Designing an antibody Fv against a DUF721 protein

How can antibody loops grip a mostly helical surface where oily side chains lie among charged and polar ones? That is the problem posed by this DUF721 domain-containing protein from a candidate division Zixibacteria bacterium. Every structure here is a computer model, and every binding outcome is inferred from such models without any measurement.

Target: MAREPEKIGGLIAGYLDKLGFSSRLGKQEAVLHWSEIVGPRIAQETQAVRIDGDTLVVKVTQAAWRQQLSFLKGELLAKLDSKLEKGCIKDIRFI

Starting binder: VH: EVQLQQSGPELEKPGASVKISCMASGYTGTIDEMNWVKQSNGKSLEWIGNILLNIGNTRYNQKFKDKATLTVDKSSSTAYMQLKSLTSEDSAVYYCARQRISFPGSNYFDYWGQGTSVTVSS VL: DIVMTQSPATLSVTPGDRVSLSCRASQSVSYYLHWYQQKSHESPRLLIKYASQSVIPSRFSGSGSGSDFTLSINSVEPEDVGVYYCQNSYSSVYTFGSGTKLEIK

Modelled complex:
């Protein structure tokens, strides 16, 4: 049973979601909107660079921050789940 | 509850250095930055910089880069700010203020120390 | 640096008044704008985070985004006397407005 498609960008997302493609759109949202998801302070130290399977790859500019961000991985995954389809990102790799 | 206790007032001569402390007690979270803020003439607020309490990594406002040095003693949860080459323009109240780094990121100062008055007299 | 401009510099009011304090940024700060209250002989205290999120349910509310922000007090009480500061946390250098002093006539 199809919902009425949404106009423009929302129409595309609604149709793809109905066909089971929402996890691909959700993964790309993590890369495209990284700074909006994590806020400017974390965005100053990081850059989401790509998706490898279900893993988000995040470049960290300073090594000291890499370890600190690893302690926050659980909170980060929870934030991604709240902004994206739950479970579409299963891990984060800090490089 | 987090509580920030700063060291007492300082009276110094031009050209001297001063080091003020900010001890954090209570809950401190996994990632906290201690910020330092200058209040001049009882009103103007300027951000000096901050330091990650658990690793000592610093960030400075360029205006204060050659004036202030931020350090931390992780074992006592105490942040320090040293001001060097004091002039009358350094006379102010200096605050420490906590910023927790979490998701969604905290970018505000939720706890402030009581302030430390620094007076530079000729 | 992003310059934060607050107006008015001083606001003299009668208890019970509804008042609004303005904060304008020289560039967009999105919603990374916070409000602090400083009473006489005290340190600043966080009132509003992220433009509109009250720290404690109170007579204070915030609105705006981008570069134009307002702090509202729906019914001023004598204990509200103090200076109110807005703060940008969007840029790498955090900046404060010059403050609005609220006083009772």
């Amino acid at each position: 049973m199809a919902r009425e498609p949404e106009k423009i960008g929302g129409l595309i997302a609604g149709y793809l979601d109905k066909l089971g493609f929402s996890s691909r759109l959700g993964k790309q949202e993590a890369v495209l909107h990284w700074s909006e998801i994590v806020g400017p302070r974390i965005a100053q130290e990081t850059q989401a660079v790509r998706i490898d399977g279900d893993t988000l790859v995040v470049k960290v500019t300073q090594a000291a921050w890499r370890q600190q961000l690893s302690f926050l991985k659980g909170e980060l995954l929870a934030k991604l789940d709240s902004k994206l389809e739950k479970g579409c990102i299963k891990d984060i790799r800090f490089i | 509850e987090v509580q920030l206790q700063q060291s007492g007032p300082e009276l110094e001569k031009p050209g001297a250095s001063v080091k003020i402390s900010c001890m954090a007690s209570g809950y401190t979270g996994t990632i906290d930055e201690m910020n330092w803020v200058k209040q001049s003439n009882g009103k103007s607020l300027e951000w000096i910089g901050n330091i990650l309490l658990n690793i000592g990594n610093t960030r400075y406002n360029q205006k204060f880069k050659d004036k202030a040095t931020l350090t931390v003693d992780k074992s006592s949860s105490t942040a320090y700010m040293q001001l060097k080459s004091l002039t009358s323009e350094d006379s102010a109240v200096y605050y420490c203020a906590r910023q927790r780094i979490s998701f969604p990121g905290s970018n505000y100062f939720d706890y402030w120390g009581q302030g430390t008055s620094v007076t530079v007299s000729s | 640096d992003i310059v934060m401009t607050q107006s008015p510099a001083t606001l003299s009011v009668t208890p019970g008044d509804r008042v609004s304090l303005s904060c304008r940024a020289s560039q967009s700060v999105s919603y990374y704008l916070h409000w602090y209250q400083q009473k006489s002989h005290e340190s600043p205290r966080l009132l509003i985070k992220y433009a509109s999120q009250s720290v404690i349910p109170s007579r204070f509310s915030g609105s705006g985004s981008g570069s134009d922000f307002t702090l509202s007090i729906n019914s001023v009480e004598p204990e509200d006397v103090g200076v109110y500061y807005c703060q940008n946390s969007y840029s790498s250098v955090y900046t404060f407005g010059s403050g609005t002093k609220l006083e009772i006539k």

Binder residues carry H: for the heavy chain or L: for the light chain, while target residues have no prefix. Numbering runs sequentially along each chain rather than following an antibody scheme.

Step 1. H:N57Q lengthens a CDR-H2 amide that hydrogen-bonds to Gln62. Is it predicted to improve or worsen binding? Result: Neither; it looks neutral, and the start remains the running best. The glutamine bonds to Glu45 and Trp65 instead, apparently an even exchange.

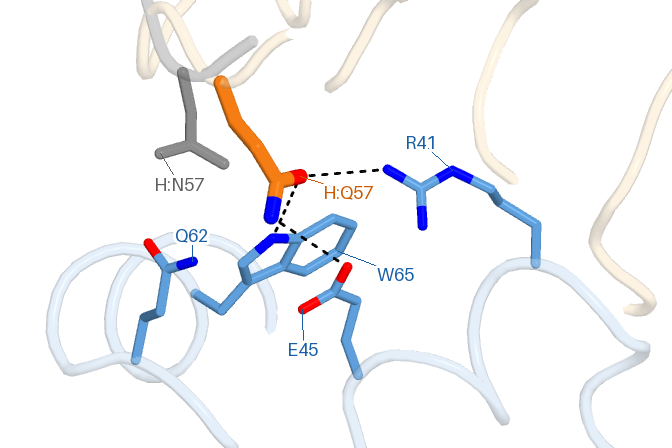
H:N57Q near Arg41, Glu45, Gln62 and Trp65, with the old side chain gray, the new one orange and target residues blue. Only one of the repeated predictions is pictured each time, with dashes for its possible hydrogen bonds; the text goes by what most predictions agree on, which may be fewer bonds.

Step 2. H:I101S puts serine in place of a CDR-H3 isoleucine resting against Ile42 and Trp65. Is predicted binding lower or higher? Result: Lower, so the replacement is dropped. The variant cannot be placed reliably on the target. Serine is probably too small and polar to cover these hydrophobic neighbours.

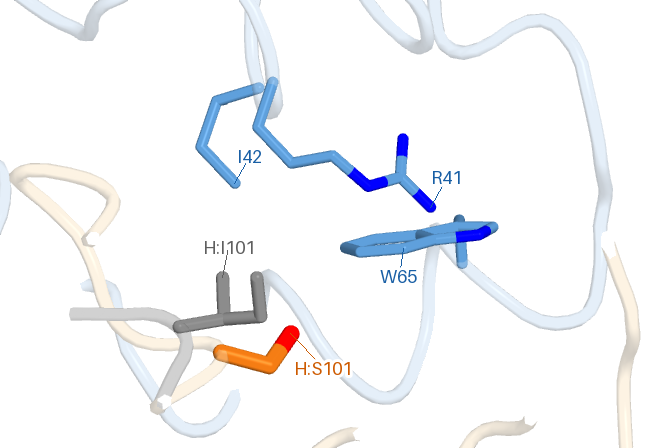
H:I101S, overlaid on the earlier pose, with Arg41, Ile42 and Trp65.

Step 3. H:L52M alters a CDR-H2 leucine lying against Trp65. Can this variant out-bind the running best in the models? Result: No, it ties and is set aside. Methionine keeps Trp65 and also reaches Gln68, but seems to offer much the same hydrophobic cover.

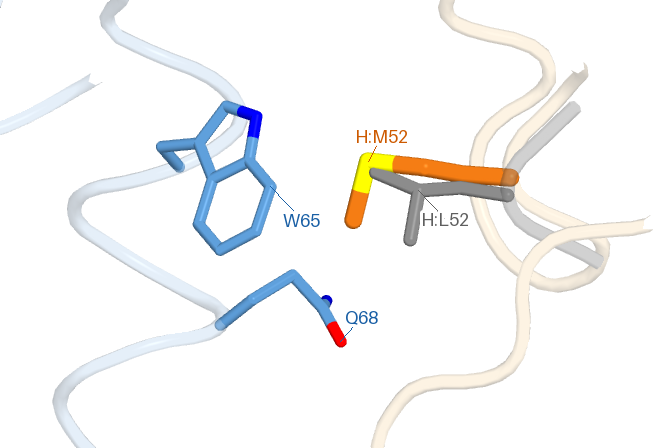
H:L52M beside Trp65 and Gln68.

Step 4. H:Q99S shortens a CDR-H3 residue that only grazes Arg41. Is this version expected to be a better binder than the running best? Result: No, they are on par, and the glutamine stays. Serine makes no lasting contact, and H:Ile101 slips off Ile42. Neither loss appears to cost much.

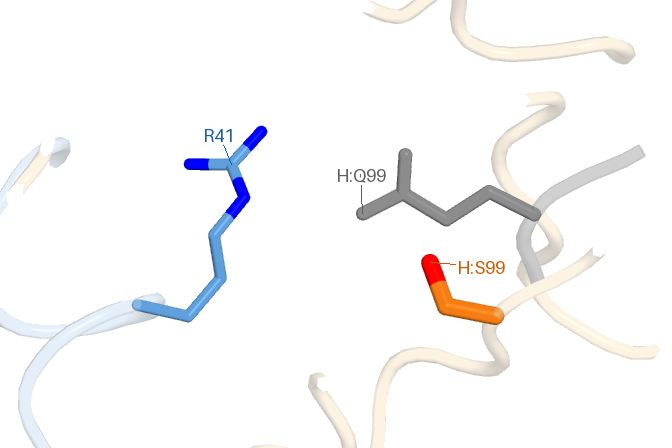
H:Q99S near Arg41.

Step 5. H:P104I replaces a CDR-H3 proline that brushes Lys79. Does it make the modelled binder bind better? Result: Yes, predicted binding goes up, and this becomes the running best. The isoleucine lies against Glu75 and hydrogen-bonds to it through its backbone. H:Ser102 also bonds to Glu75, while H:Phe103 gains contact with Leu69 and a backbone bond to Lys79. Removing proline frees a backbone NH and probably lets the loop settle against the helix.

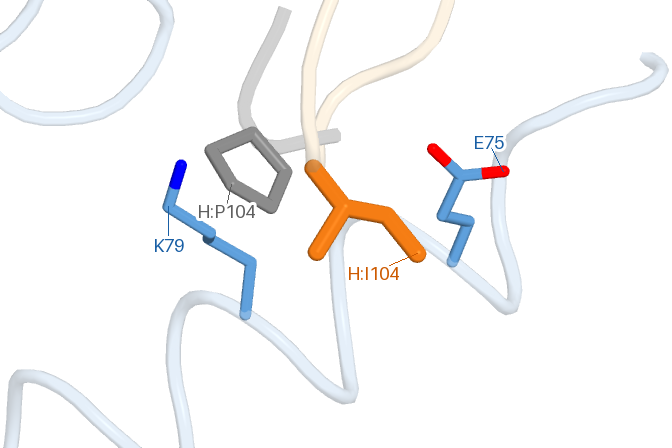
H:P104I with Glu75 and Lys79.

Step 6. H:F103V/S106E changes two CDR-H3 residues. H:Phe103 nestles among Val38, Ile42, Leu69, Leu72, Glu75 and Leu76, with backbone bonds to Glu75 and Lys79; H:Ser106 skims Arg41 and Ile42. Would this variant be expected to beat the running best? Result: Probably not; it falls short and is dropped. Valine reaches only Glu75, Leu76 and Lys79, and the glutamate finds no stable partner. H:Ile31 picks up Phe71, but the loop loses its bonds to Glu75 and its contact with Pro40. An underfilled pocket is a plausible cause, though the replacements are not tested separately.

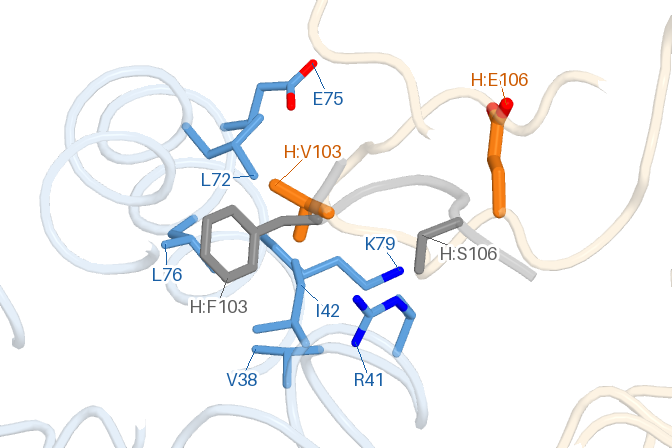
H:F103V/S106E with Val38, Arg41, Ile42, Leu72, Glu75, Leu76 and Lys79.

Step 7. H:I31N/R59M/F103Y and L:Y90E come together. In CDR-H1, H:Ile31 touches Gln68 and Leu72; in CDR-H2, H:Arg59 lies against the like-charged Arg41. H:Phe103 fills its pocket, and L:Tyr90 of CDR-L3 grazes Pro40 and Gln44. Does the set improve or worsen predicted binding? Result: It worsens it greatly and is discarded. No dependable pose emerges. Burying a tyrosine hydroxyl in an oily pocket could be costly, but any of the replacements may contribute.

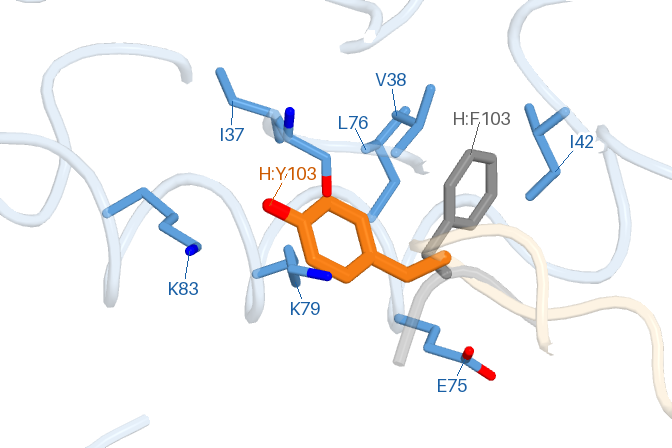
H:F103Y, overlaid on the earlier pose, with Ile37, Val38, Ile42, Glu75, Leu76, Lys79 and Lys83.

Step 8. H:N57T/N107E replaces the asparagine bonded to Gln62 and a CDR-H3 asparagine resting on Pro40. Is computed binding lower or higher? Result: Higher, and both replacements enter the running best. Threonine only brushes Gln62, Ala64 and Trp65. The glutamate lies along Gly39, Pro40 and Arg41 and bonds to the Arg41 backbone. H:Ser106 now meets Arg41, while H:Ile104 loses its bond to Glu75. A carboxylate suits the exposed NH groups at the start of a helix, which may explain the gain, though its effect is not isolated.

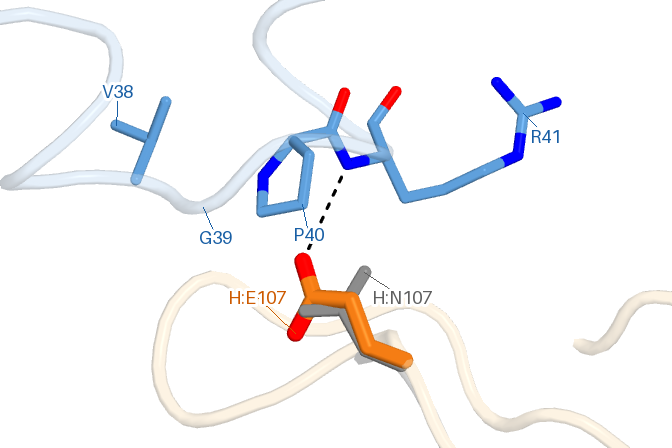
H:N107E with Val38, Gly39, Pro40 and Arg41.

Step 9. H:T57Q replaces the threonine loosely touching Gln62, Ala64 and Trp65. Can this variant out-bind the running best in the models? Result: No, it ties, so threonine stays. Glutamine again bonds to Glu45 and Trp65, and H:Ile55 gains Trp65, while H:Ser106 leaves Arg41. The position seems tolerant, which points toward H:Glu107 as the source of the previous gain.

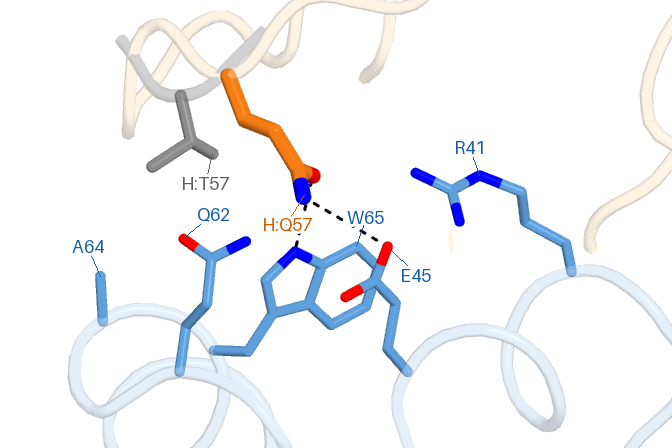
H:T57Q among Arg41, Glu45, Gln62, Ala64 and Trp65.

Step 10. H:F103H changes the ring that sits among Val38, Ile42, Leu69, Leu72 and Leu76. Is this version predicted to be the better binder? Result: No, it is a poorer one and is dropped. Histidine holds on only to Glu75, and H:Ser106 parts from Arg41. A smaller, polar ring appears to be a poor match for this aliphatic lining.

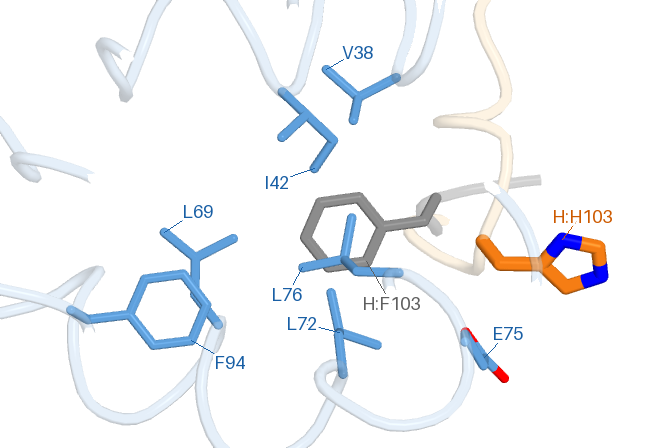
H:F103H with Val38, Ile42, Leu69, Leu72, Glu75, Leu76 and Phe94.

Step 11. H:I31S/N54I replaces the isoleucine against Gln68 and Leu72 and the CDR-H2 asparagine hydrogen-bonded to Gln68. Does the pair make the binder bind better in the models? Result: No, it binds far worse and is not kept. Both new residues merely graze Gln68, and H:Ser106 loses Arg41. Isoleucine's side chain cannot hydrogen-bond, so Gln68 may be left unsatisfied, although either replacement could be responsible.

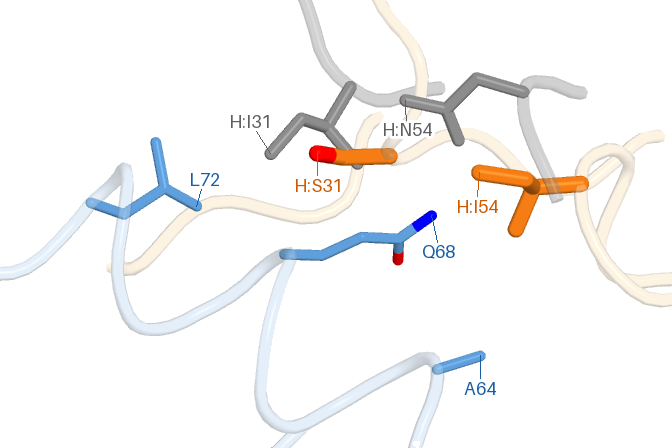
H:I31S/N54I near Ala64, Gln68 and Leu72.

Step 12. H:E33V replaces a CDR-H1 glutamate that forms a salt bridge with Arg41 and touches Trp65. Would this variant be expected to beat the running best? Result: Probably not; it falls far short, and glutamate stays. Valine scarcely reaches Arg41, and H:Ile101 moves against that arginine as H:Arg59 leaves it. The likely cost is a positive charge left in the interface without its counter-charge.

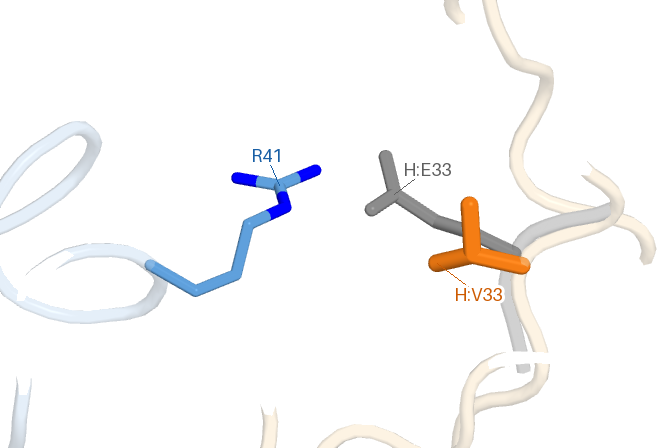
H:E33V with Arg41, the old binder overlaid on the new pose.

Step 13. H:I31S/D32S/L52F/T57Q spans CDR-H1 and CDR-H2. H:Ile31 touches Gln68 and Leu72, H:Asp32 has no lasting partner, H:Leu52 rests on Trp65, and H:Thr57 brushes Gln62, Ala64 and Trp65. Does the set improve or worsen predicted binding? Result: It improves it, and the whole set is carried forward. H:Ser31 bonds to Gln68, H:Ser32 stays unengaged, H:Phe52 covers Trp65 and Gln68, and H:Gln57 bonds to Arg41, Glu45 and Trp65. H:Asn54 and H:Ile55 close in on Gln68 and Trp65 respectively, while H:Ser106 and H:Glu107 lose packing against Arg41. A snugger fit around Trp65 and Gln68 may be the reason, but no single replacement can be credited. Since serine is tolerated at position 31 here, H:N54I becomes the likelier culprit in step 11.

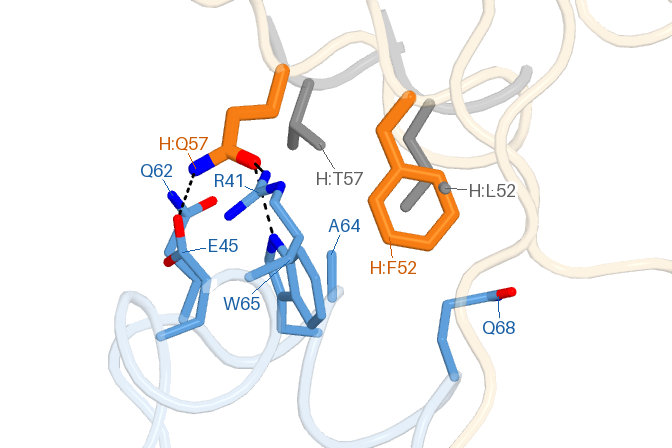
H:L52F/T57Q with Arg41, Glu45, Gln62, Ala64, Trp65 and Gln68.

Step 14. H:I55L/R59Q/E107R and L:Y90L come together. H:Ile55 covers Ala64, Trp65 and Gln68; H:Arg59 adjoins Arg41 and bonds to Gln44; H:Glu107 lies over Gly39 and Pro40, bonded to the Arg41 backbone; L:Tyr90 grazes Pro40. Is predicted binding lower or higher? Result: Much lower, and the set is discarded. The complex cannot be modelled with confidence. Reversing the charge beside Arg41 is a reasonable suspect, but the other replacements cloud the picture.

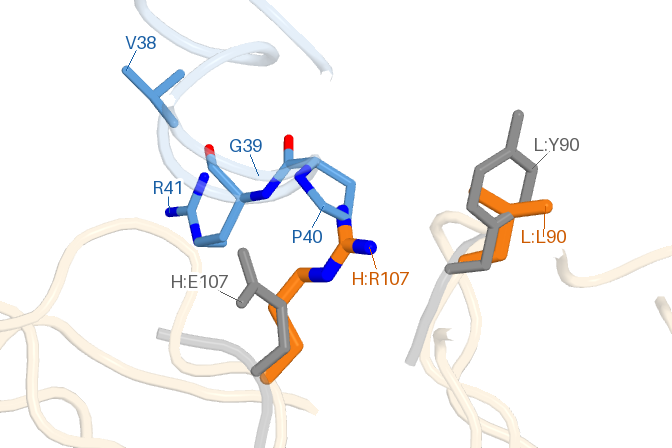
H:E107R and L:Y90L, overlaid on the earlier pose, with Val38, Gly39, Pro40 and Arg41.

Step 15. H:F52N/E107Y replaces the ring covering Trp65 and Gln68 and the glutamate bonded to the Arg41 backbone. Can this variant out-bind the running best in the models? Result: No, it falls far short and is dropped. Asparagine bonds to Gln68 but leaves Trp65, and H:Ser31 presses closer to Gln68. Tyrosine spreads from Val38 to Arg41 and bonds to the backbone of Val38, Gly39, Arg41 and Ile42. These plentiful contacts do not explain the decline; the uncovered Trp65 or the lost negative charge might.

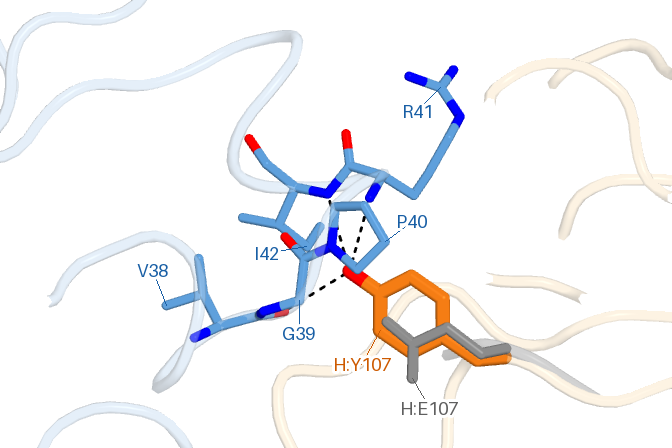
H:E107Y with Val38, Gly39, Pro40, Arg41 and Ile42, the old binder overlaid on the new pose.

Step 16. H:F52L/E107W again changes the phenylalanine over Trp65 and Gln68 and the glutamate beside Gly39, Pro40 and Arg41. Is this version expected to be the better binder? Result: No, it is far poorer and is not kept. Its position on the target is uncertain. Leucine serves at position 52 in earlier designs, so suspicion leans toward the bulky, uncharged tryptophan, without proof.

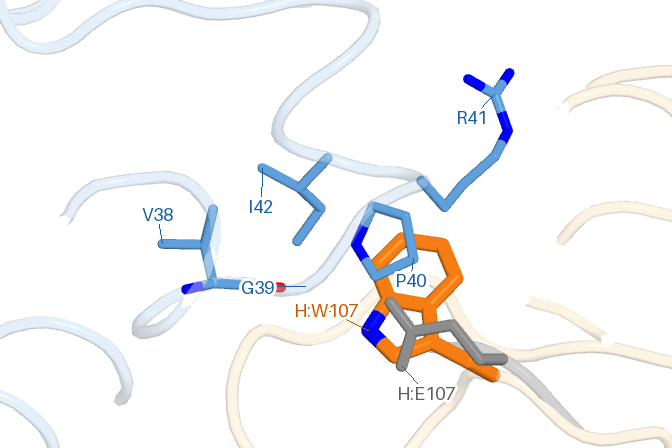
H:E107W, overlaid on the earlier pose, with Val38, Gly39, Pro40, Arg41 and Ile42.

The best design overall comes from step 13 and differs from the start by H:I31S/D32S/L52F/N57Q/P104I/N107E. It has a confidently modelled interface and is predicted to bind far better than the start.

Final binder: VH: EVQLQQSGPELEKPGASVKISCMASGYTGTSSEMNWVKQSNGKSLEWIGNIFLNIGQTRYNQKFKDKATLTVDKSSSTAYMQLKSLTSEDSAVYYCARQRISFIGSEYFDYWGQGTSVTVSS VL: DIVMTQSPATLSVTPGDRVSLSCRASQSVSYYLHWYQQKSHESPRLLIKYASQSVIPSRFSGSGSGSDFTLSINSVEPEDVGVYYCQNSYSSVYTFGSGTKLEIK

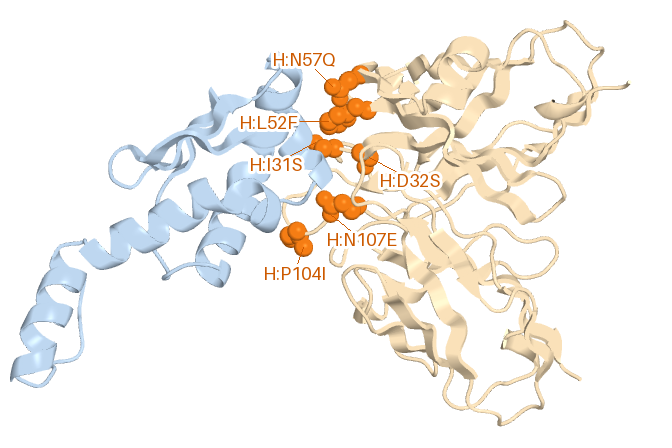
The whole final complex, with the target pale blue, the binder pale orange and side chains that differ from the start as orange spheres.

What does this target want from a binder? The predictions favor phenylalanine at H:103, filling the pocket of Val38, Ile42, Leu69, Leu72, Leu76 and Phe94. Next to it, they prefer isoleucine to proline at H:104, with H:Ser102 bonding to Glu75. Trp65 appears to need hydrophobic cover, supplied by H:Ile101, H:Ile55 and a residue such as phenylalanine at H:52.

The polar edges favor matched partners. Arg41 calls for a salt bridge from H:Glu33 and, less certainly, a backbone hydrogen bond from H:Glu107. Gln68 is served by H:Asn54 and H:Ser31, while H:57 accepts several polar residues. The models argue against small or polar side chains at H:101 and H:103 and against removing the charge at H:33. On evidence from combined replacements only, they also discourage a hydrophobic residue at H:54 and a positive or bulky aromatic one at H:107.